# Nanobody mutations against a Kroppenstedtia Asp23 family protein

The target was a Kroppenstedtia protein of the cell envelope-related Asp23 family, possibly a single domain of it: MGAPEREVQGALEAAVAAAAANTEGIQKVTGCEVEVKSPESLVREGERAVTVRLKMVVEYGANIPEVGKRVAGGVRQTIFRISGWGLSEIVLEVEDVYLPDHTAEEGPEKG

The starting binder was a nanobody (VHH): QVQLQESGGGLVQAGGSLRLSCAASGSISSSLIMGWYRQAPGKEREFVAGISRSGSTYYADSVKGRFTISRDNAKNTVYLQMNSLKPEDTAVYYCAVFWRFKLGDDDVTAVLISYWGQGTQVTVSS

This is the structural model for those sequences.
């Protein structure tokens, strides 16, 4: 019973990383770990079986709490679409903020 | 946007004390928790202590009663007073800024760790 969950876990890691990387305010994703609860047993549709840890670089000037909420929401939706399972826990780690190398001034007018 | 500068690490005998400081600069949200994580060689970073802007404090069980976190809002600085140090407290100590939030109406637990300091070494000799 582990093989279908293992295949889904691999697909989830790729899709979660892509979803996070495509989120407004994210420069890139540098790490993605997805863990499925009880991979040797059946997990029913809707069950909160998935935990995620992401490492990411955010764009300069981004509202980091809002970017984090956006990433978490997109990741939750991606997991449900691919597996039918729910997200149980997500840890988002901002490793760095991207700074353009040619500007010392504040970015464009804020919001 | 936030820069964290730790100080106060060093070498100390078991049973001794150290006081760590972390000064934050830049924009800091009022919903932030400031705190300390540590990483011993070959281990994952682990939570040590945190303090909310309102002054609520949180401790890992392994340090409860020995470590005290405090905050000076005027200086935007948090302090970790470490007493009764043990060799197992040896680690790089990182100042961190993080949020905890709920995702929608669900019970999804979410933590956003947004900034880290560069770390300060604490070494406790036996």
């Amino acid at each position: 019973m582990g093989a279908p969950e293992r295949e889904v876990q691999g697909a989830l890691e790729a899709a979660v990383a892509a979803a996070a990387a495509n989120t407004e305010g994210i420069q890139k994703v540098t790490g993605c770990e997805v863990e499925v609860k009880s991979p040797e047993s059946l997990v029913r549709e809707g069950e909160r079986a998935v935990t995620v840890r992401l490492k990411m670089v955010v764009e300069y000037g981004a509202n980091i709490p809002e970017v984090g909420k956006r990433v978490a929401g997109g990741v939750r939706q991606t997991i449900f679409r691919i597996s039918g399972w729910g997200l149980s826990e997500i840890v988002l780690e901002v490793e760095d903020v991207y700074l353009p190398d040619h500007t010392a001034e504040e970015g464009p007018e804020k919001g | 946007q936030v820069q964290l500068q730790e100080s106060g690490g060093g070498l100390v005998q078991a049973g001794g004390s150290l006081r760590l400081s972390c000064a934050a600069s830049g924009s800091i949200s009022s919903s932030l928790i400031m705190g300390w994580y540590r990483q011993a060689p070959g281990k994952e970073r682990e939570f040590v202590a945190g303090i909310s802007r309102s002054g609520s404090t949180y401790y890992a069980d392994s340090v409860k009663g020995r470590f005290t976190i405090s905050r000076d809002n005027a200086k935007n600085t948090v302090y970790l007073q470490m007493n009764s140090l043990k060799p197992e407290d040896t680690a790089v100590y990182y100042c961190a800024v993080f949020w905890r939030f709920k995702l929608g109406d669900d019970d999804v637990t979410a933590v956003l760790i947004s900034y880290w300091g560069q770390g300060t070494q604490v070494t406790v000799s036996s």

The target site included strand residues Glu89 to Val94, helical residues between Ile64 and Arg76, and the loop residues Arg48, Leu87 and Ser88. Numbering is sequential along each chain and follows no antibody scheme.

All structures and effects were computed by comparing modelled interfaces, and none was measured. Each mutant was built on the current lead and judged against it, beginning with the starting nanobody.

## Leu112Ile

Binder Leu112, in CDR3, had no assignable contacts because the starting nanobody could not be placed reliably on the target. Isoleucine was predicted to leave binding about the same, and the current lead stayed. The pose remained uncertain after this exchange of similar hydrophobic residues.

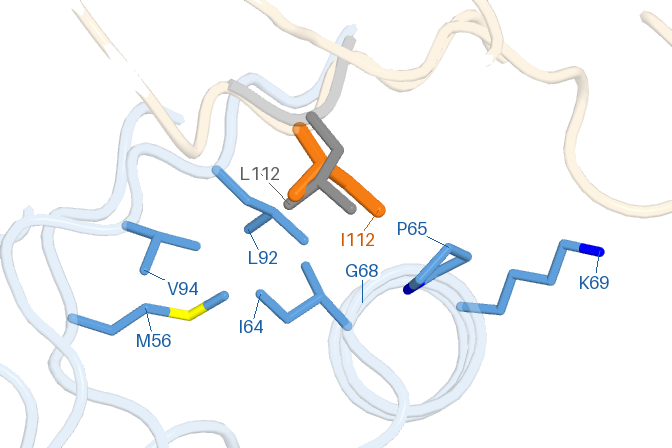
Binder Leu112Ile near target Ile64, Pro65 and Leu92, with the old side chain gray, the new one orange and target residues blue. Throughout, dashed lines are the polar contacts of just the one model drawn; the text counts only contacts that most of the models share.

## Asp106Gly

Binder Asp106, also in CDR3, likewise had no established partner. Removing its side chain made no appreciable difference to predicted binding and was not carried forward. The glycine formed no consistent target contact.

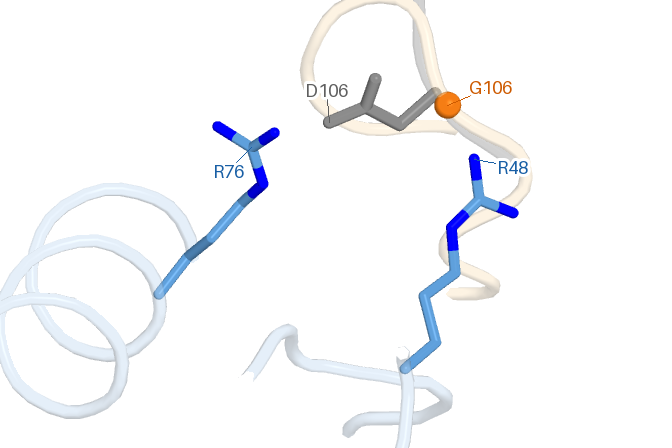
Binder Asp106Gly with target Arg48 and Arg76.

## Leu112His

Histidine replaced binder Leu112, whose contacts were still undefined. The mutation was predicted to diminish binding and was dropped. No reliable pose emerged, but given the neutral isoleucine result, the position may have preferred an aliphatic side chain to a polar ring.

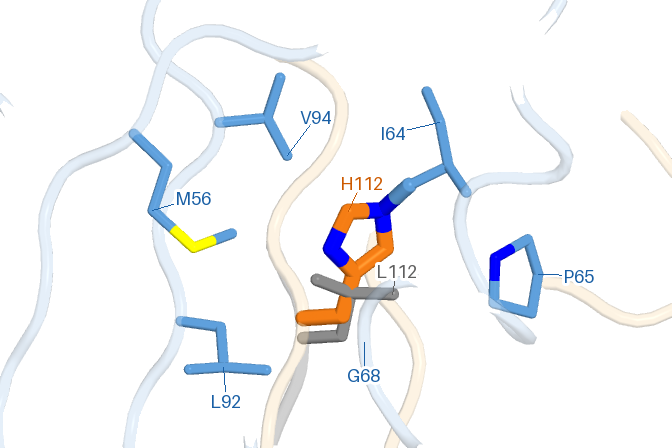
Binder Leu112His with target Ile64, Leu92 and Val94.

## Trp99Arg and Val111Leu

Neither of these binder CDR3 residues had known contacts. Together, the mutations diminished predicted binding and were set aside. With the placement still unresolved, contacts could not explain the result.

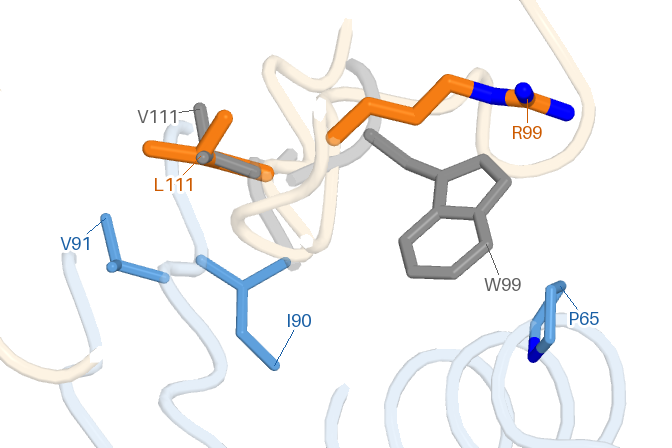
Binder Trp99Arg and Val111Leu with target Pro65, Ile90 and Val91.

## Ser114Lys

Binder Ser114 lay near the end of CDR3, with no defined target partner. Lysine was predicted to boost binding greatly, and this mutant became the current lead.

The nanobody now had a defined pose, with CDR3 running along the target's Ser88 to Leu92 segment and pairing with it through backbone hydrogen bonds. Lys114 itself made no persistent target contact, so its effect was probably indirect, perhaps through the shape of the loop.

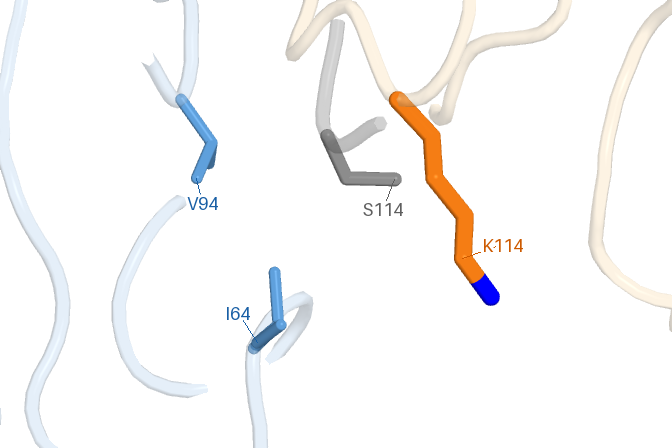
Binder Ser114Lys with target Ile64 and Val94.

## Leu103Met

Binder Leu103, in CDR3, rested against Ala72 on the target helix. Methionine was predicted to diminish binding sharply and was not kept.

It retained target Ala72, reached Arg76 and Leu87, and made a backbone hydrogen bond to Arg76. Binder Ile113 also gained a backbone bond with target Val94, but binder Thr109 lost its bond with target Ser88 and its packing on Glu89. The longer side chain may have won its contacts at the expense of the strand pairing.

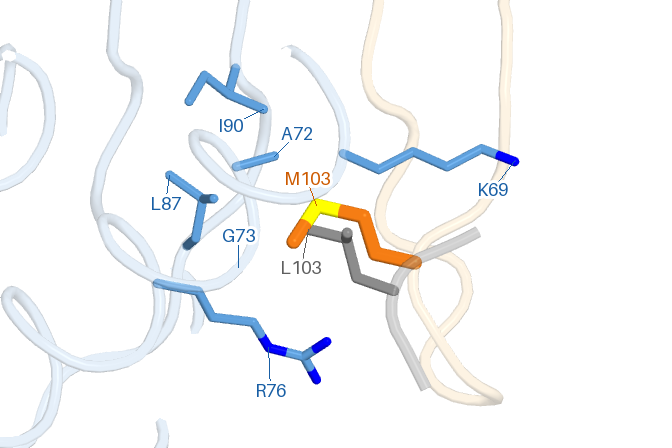
Binder Leu103Met with target Ala72, Arg76 and Leu87.

## Val111Lys

Binder Val111 paired its backbone with target Ile90 and Leu92 and laid its side chain on Val91. A large drop in predicted binding followed the change to lysine, so the current lead stood. The mutant had no dependable pose. Valine branches at its beta carbon, which favors an extended strand, and losing that bias may have loosened the pairing.

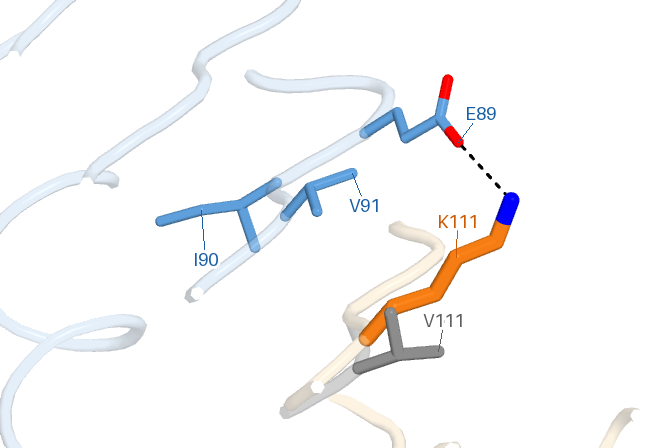
Binder Val111Lys with target Glu89, Ile90 and Val91.

## Phe101Glu and Thr109Lys

Binder Phe101, in CDR3, covered target Pro65, Gly68 and Lys69. Binder Thr109 made backbone bonds with target Ser88 and Ile90 and touched Glu89. The pair was predicted to diminish binding severely and was discarded.

The pose became uncertain. Both new charges might have complemented their target neighbors, Lys69 and Glu89, but this apparently did not make up for removing an aromatic ring and a strand-favoring residue.

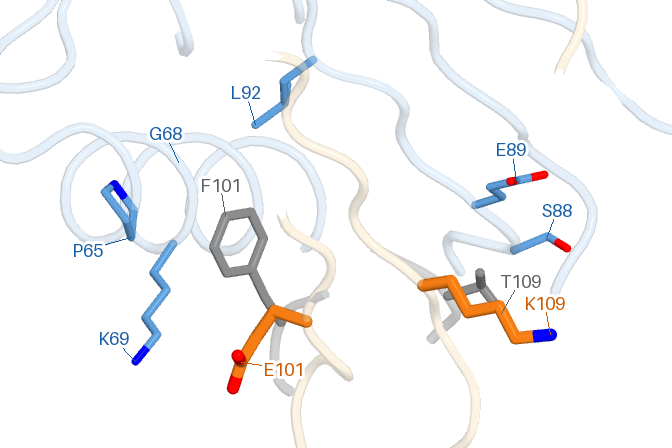
Binder Phe101Glu and Thr109Lys with target Pro65, Lys69 and Glu89.

## Phe101Ala and Leu103Ser

Binder Phe101 and Leu103 together lay along the target helix from Pro65 to Ala72. Shortening both greatly diminished predicted binding, and the current lead was retained. No reliable placement survived, suggesting that the helix needed hydrophobic cover, although the two losses could not be separated.

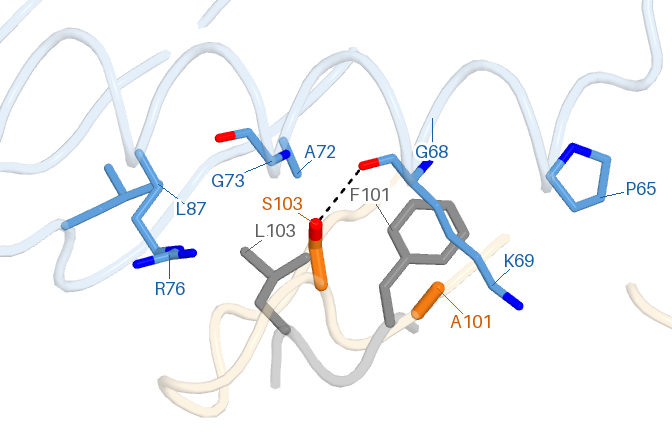
Binder Phe101Ala and Leu103Ser with target Pro65, Lys69 and Ala72.

## Asp106Leu and Thr109Leu

In the current lead, binder Asp106 formed a salt bridge with target Arg76, while binder Thr109 paired with target Ser88 and Ile90. The two leucines were predicted to diminish binding and were not adopted.

The pairing slid by two residues: binder Leu109 bonded with target Ile90 and Leu92, and binder Asp107 took over Ser88 and Ile90. Binder Leu106 nestled among target Ala72, Arg76 and Leu87 to Ile90, while binder Leu103 left the target's Ala72. The new packing seemingly did not repay the lost salt bridge and displaced contacts.

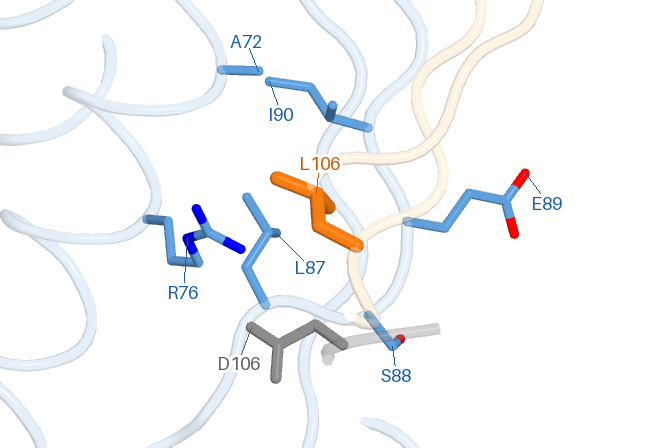
Binder Asp106Leu with target Ala72, Arg76, Leu87 and Ile90, the old binder overlaid on the new pose.

## Val108Thr and Ile113Tyr

Binder Val108 touched target Leu87, and binder Ile113 made a backbone bond with target Leu92 while leaning on Glu93. Predicted binding fell steeply, and neither mutation was kept. The pose was no longer defined. A hydroxyl beside target Leu87, a bulky ring in the paired strand, or both could have been responsible.

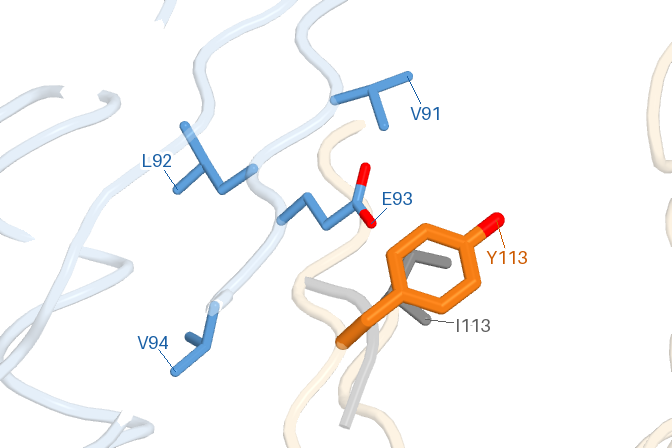
Binder Ile113Tyr with target Val91, Leu92, Glu93 and Val94.

## Ala110Met and Val111Asn

Binder Ala110 only grazed target Ala72 and Ile90, next to binder Val111 in the paired segment. This mutant was predicted to diminish binding greatly and was dropped.

It adopted a different pose. Binder Met110 met target Ile64, Leu92 and Val94, while binder Asn111 paired with target Leu92 and Val94 and hydrogen-bonded to Glu93. Methionine may have been too large for alanine's place, or asparagine too poor a strand former to hold the alignment.

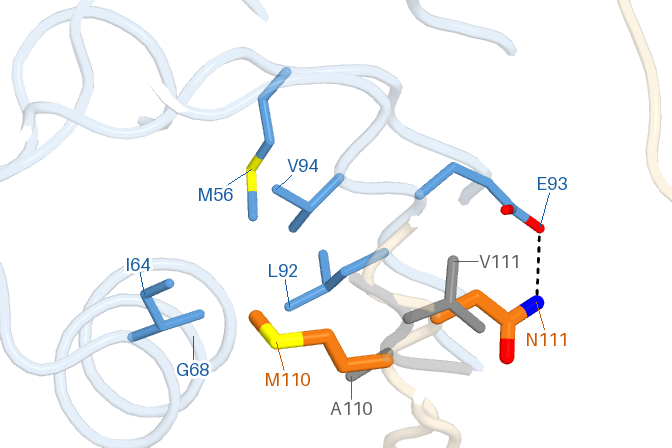
Binder Ala110Met and Val111Asn with target Ile64, Leu92, Glu93 and Val94, the old binder overlaid on the new pose.

## Val108Ile and Leu112Ile

Binder Val108 contacted target Leu87, and binder Leu112 contacted target Ile64, Leu92 and Glu93. The two isoleucines were predicted to boost binding, and the mutant became the current lead.

Binder Ile108 added target Arg76 to its Leu87 contact, and binder Ile112 settled against target Pro65, Gly68 and Leu92. Binder Ile113 gained a backbone bond with target Val94. Binder Phe101 exchanged target Gly68 for Ala72, and binder Thr109 lost its packing on target Glu89.

Better filling of the space between helix and strand plausibly helped. Leu112Ile had been neutral alone, but in a binder without a settled pose, so neither mutation could take sole credit.

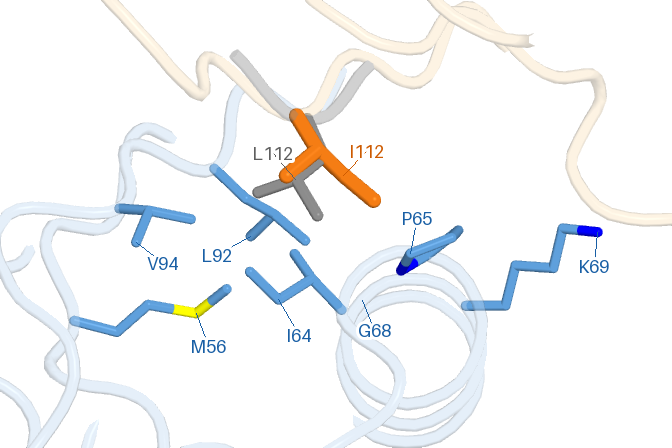
Binder Leu112Ile with target Pro65, Gly68 and Leu92.

## Val111Lys with Ile108 and Ile112 present

Binder Val111 still paired with target Ile90 and Leu92. In this background, lysine was predicted to diminish binding, and valine stayed. Lys111 kept the backbone bonds and added a salt bridge to target Glu89. That charge pair was evidently worth less than valine, perhaps because of valine's strand preference.

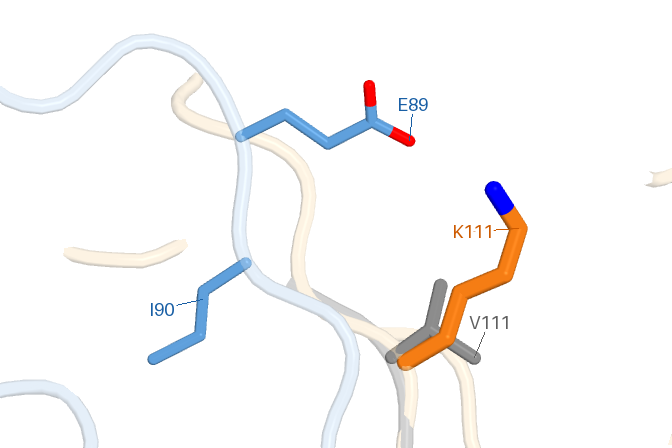
Binder Val111Lys with target Glu89 and Ile90.

## Val111Tyr and Ile112Leu

Binder Val111 paired with the target strand, and binder Ile112 touched target Pro65, Gly68 and Leu92. Changing both was predicted to diminish binding by a wide margin, leaving the current lead in place.

Tyr111 kept its backbone bonds and covered target Glu89 and Val91, while Leu112 turned toward target Ile64 and Val94. Binder Thr109 lost its backbone bond with target Ile90. Removing adjacent beta-branched residues may have distorted the strand.

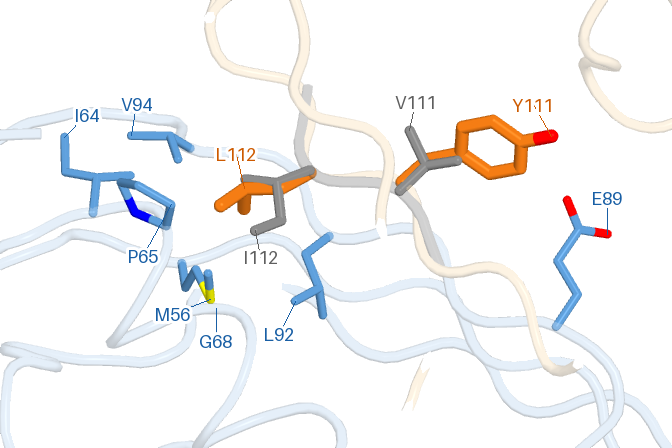
Binder Val111Tyr and Ile112Leu with target Ile64, Glu89, Leu92 and Val94.

## Ser31Asp and Lys102Asp

Neither binder Ser31, in CDR1, nor Lys102, in CDR3, touched the target consistently. The aspartates boosted predicted binding, making this mutant the current lead.

Asp31 just brushed target Pro65, Asp102 had no stable partner, and binder Thr109 regained its packing on target Glu89. These contacts explained little. The more negative loops may have suited a target helix bearing Lys69 and Arg76.

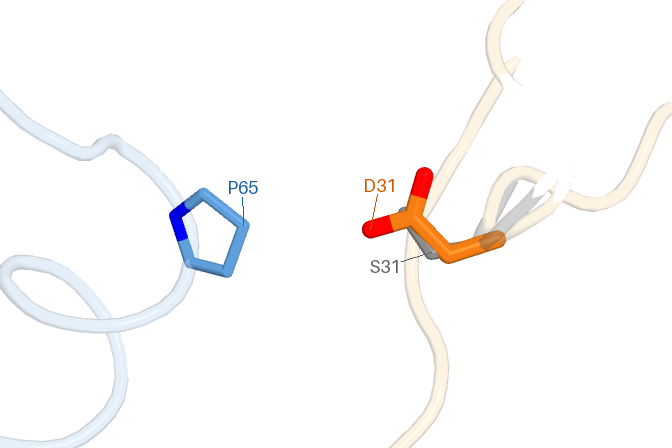
Binder Ser31Asp with target Pro65.

## Thr109His and Ile113Glu

Binder Thr109 paired with target Ser88 and Ile90, and binder Ile113 paired with target Leu92 and Val94 while packing on Glu93. The mutations were predicted to diminish binding drastically and were rejected. The mutant could not be placed reliably. Both ends of the paired segment had lost beta branching, and the glutamate may also have been repelled by target Glu93.

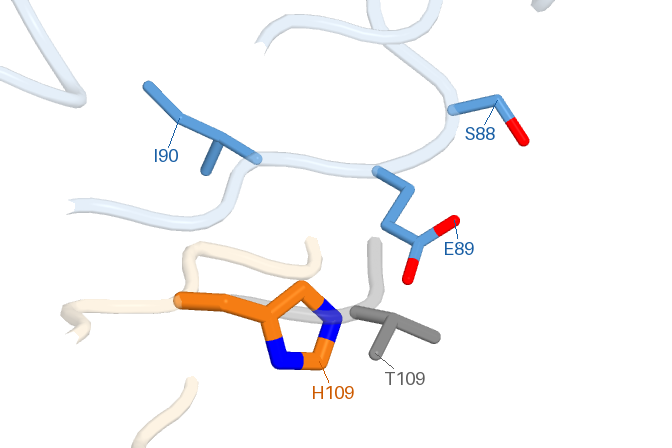
Binder Thr109His with target Ser88, Glu89 and Ile90, the mutant overlaid on the earlier pose.

## Val111Lys with Asp31 and Asp102 present

Here binder Val111 paired with target Ile90 and Leu92 and touched Val91. Lysine again diminished predicted binding, and the current lead was unchanged. The salt bridge to target Glu89 returned, but binder Thr109 lost its packing on that residue and its bond with target Ser88. Lysine may have drawn the glutamate away from its neighbor.

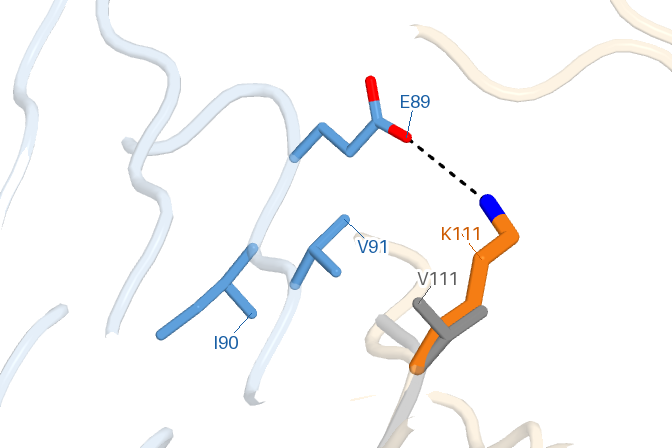
Binder Val111Lys with target Glu89, Ile90 and Val91.

## The resulting design

The best design carried Ser31Asp, Lys102Asp, Val108Ile, Leu112Ile and Ser114Lys. It had a confidently modelled interface and was predicted to bind far better than the start.

Its sequence was: QVQLQESGGGLVQAGGSLRLSCAASGSISSDLIMGWYRQAPGKEREFVAGISRSGSTYYADSVKGRFTISRDNAKNTVYLQMNSLKPEDTAVYYCAVFWRFDLGDDDITAVIIKYWGQGTQVTVSS

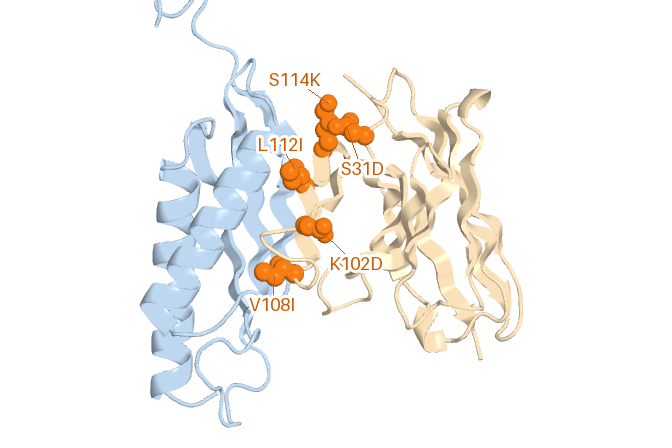
The whole complex, with the target pale blue, the binder pale orange and the side chains that differ from the start as orange spheres.

## What the target wants from a binder

The predictions favored a CDR3 that paired its backbone with target Ser88, Ile90, Leu92 and Val94. Binder Thr109, Val111 and Ile113 carried this pairing. All are beta-branched, and every mutant that replaced any of them fared worse, though only position 111 was changed alone.

The helix and adjoining groove favored hydrophobic side chains: binder Trp99 on target Ile64 and Pro65, Phe101 on Lys69 and Ala72, Leu103 on Ala72 and Arg76, Ile108 on Arg76 and Leu87, and Ile112 on Pro65, Gly68 and Leu92. At the margins, binder Asp107 formed a salt bridge with target Arg48, and framework Trp116 hydrogen-bonded to target Glu93. Binder Glu44 lay near the like charge of target Glu33, a possible liability that went untested.

The predictions also supported keeping binder Lys114 and the Asp31/Asp102 pair despite their scant direct contact. They argued against lysine at 111, methionine at 103, stripping hydrophobic cover from the helix, and combinations that shifted the strand alignment. Extra contacts and salt bridges were not enough when the backbone pairing suffered.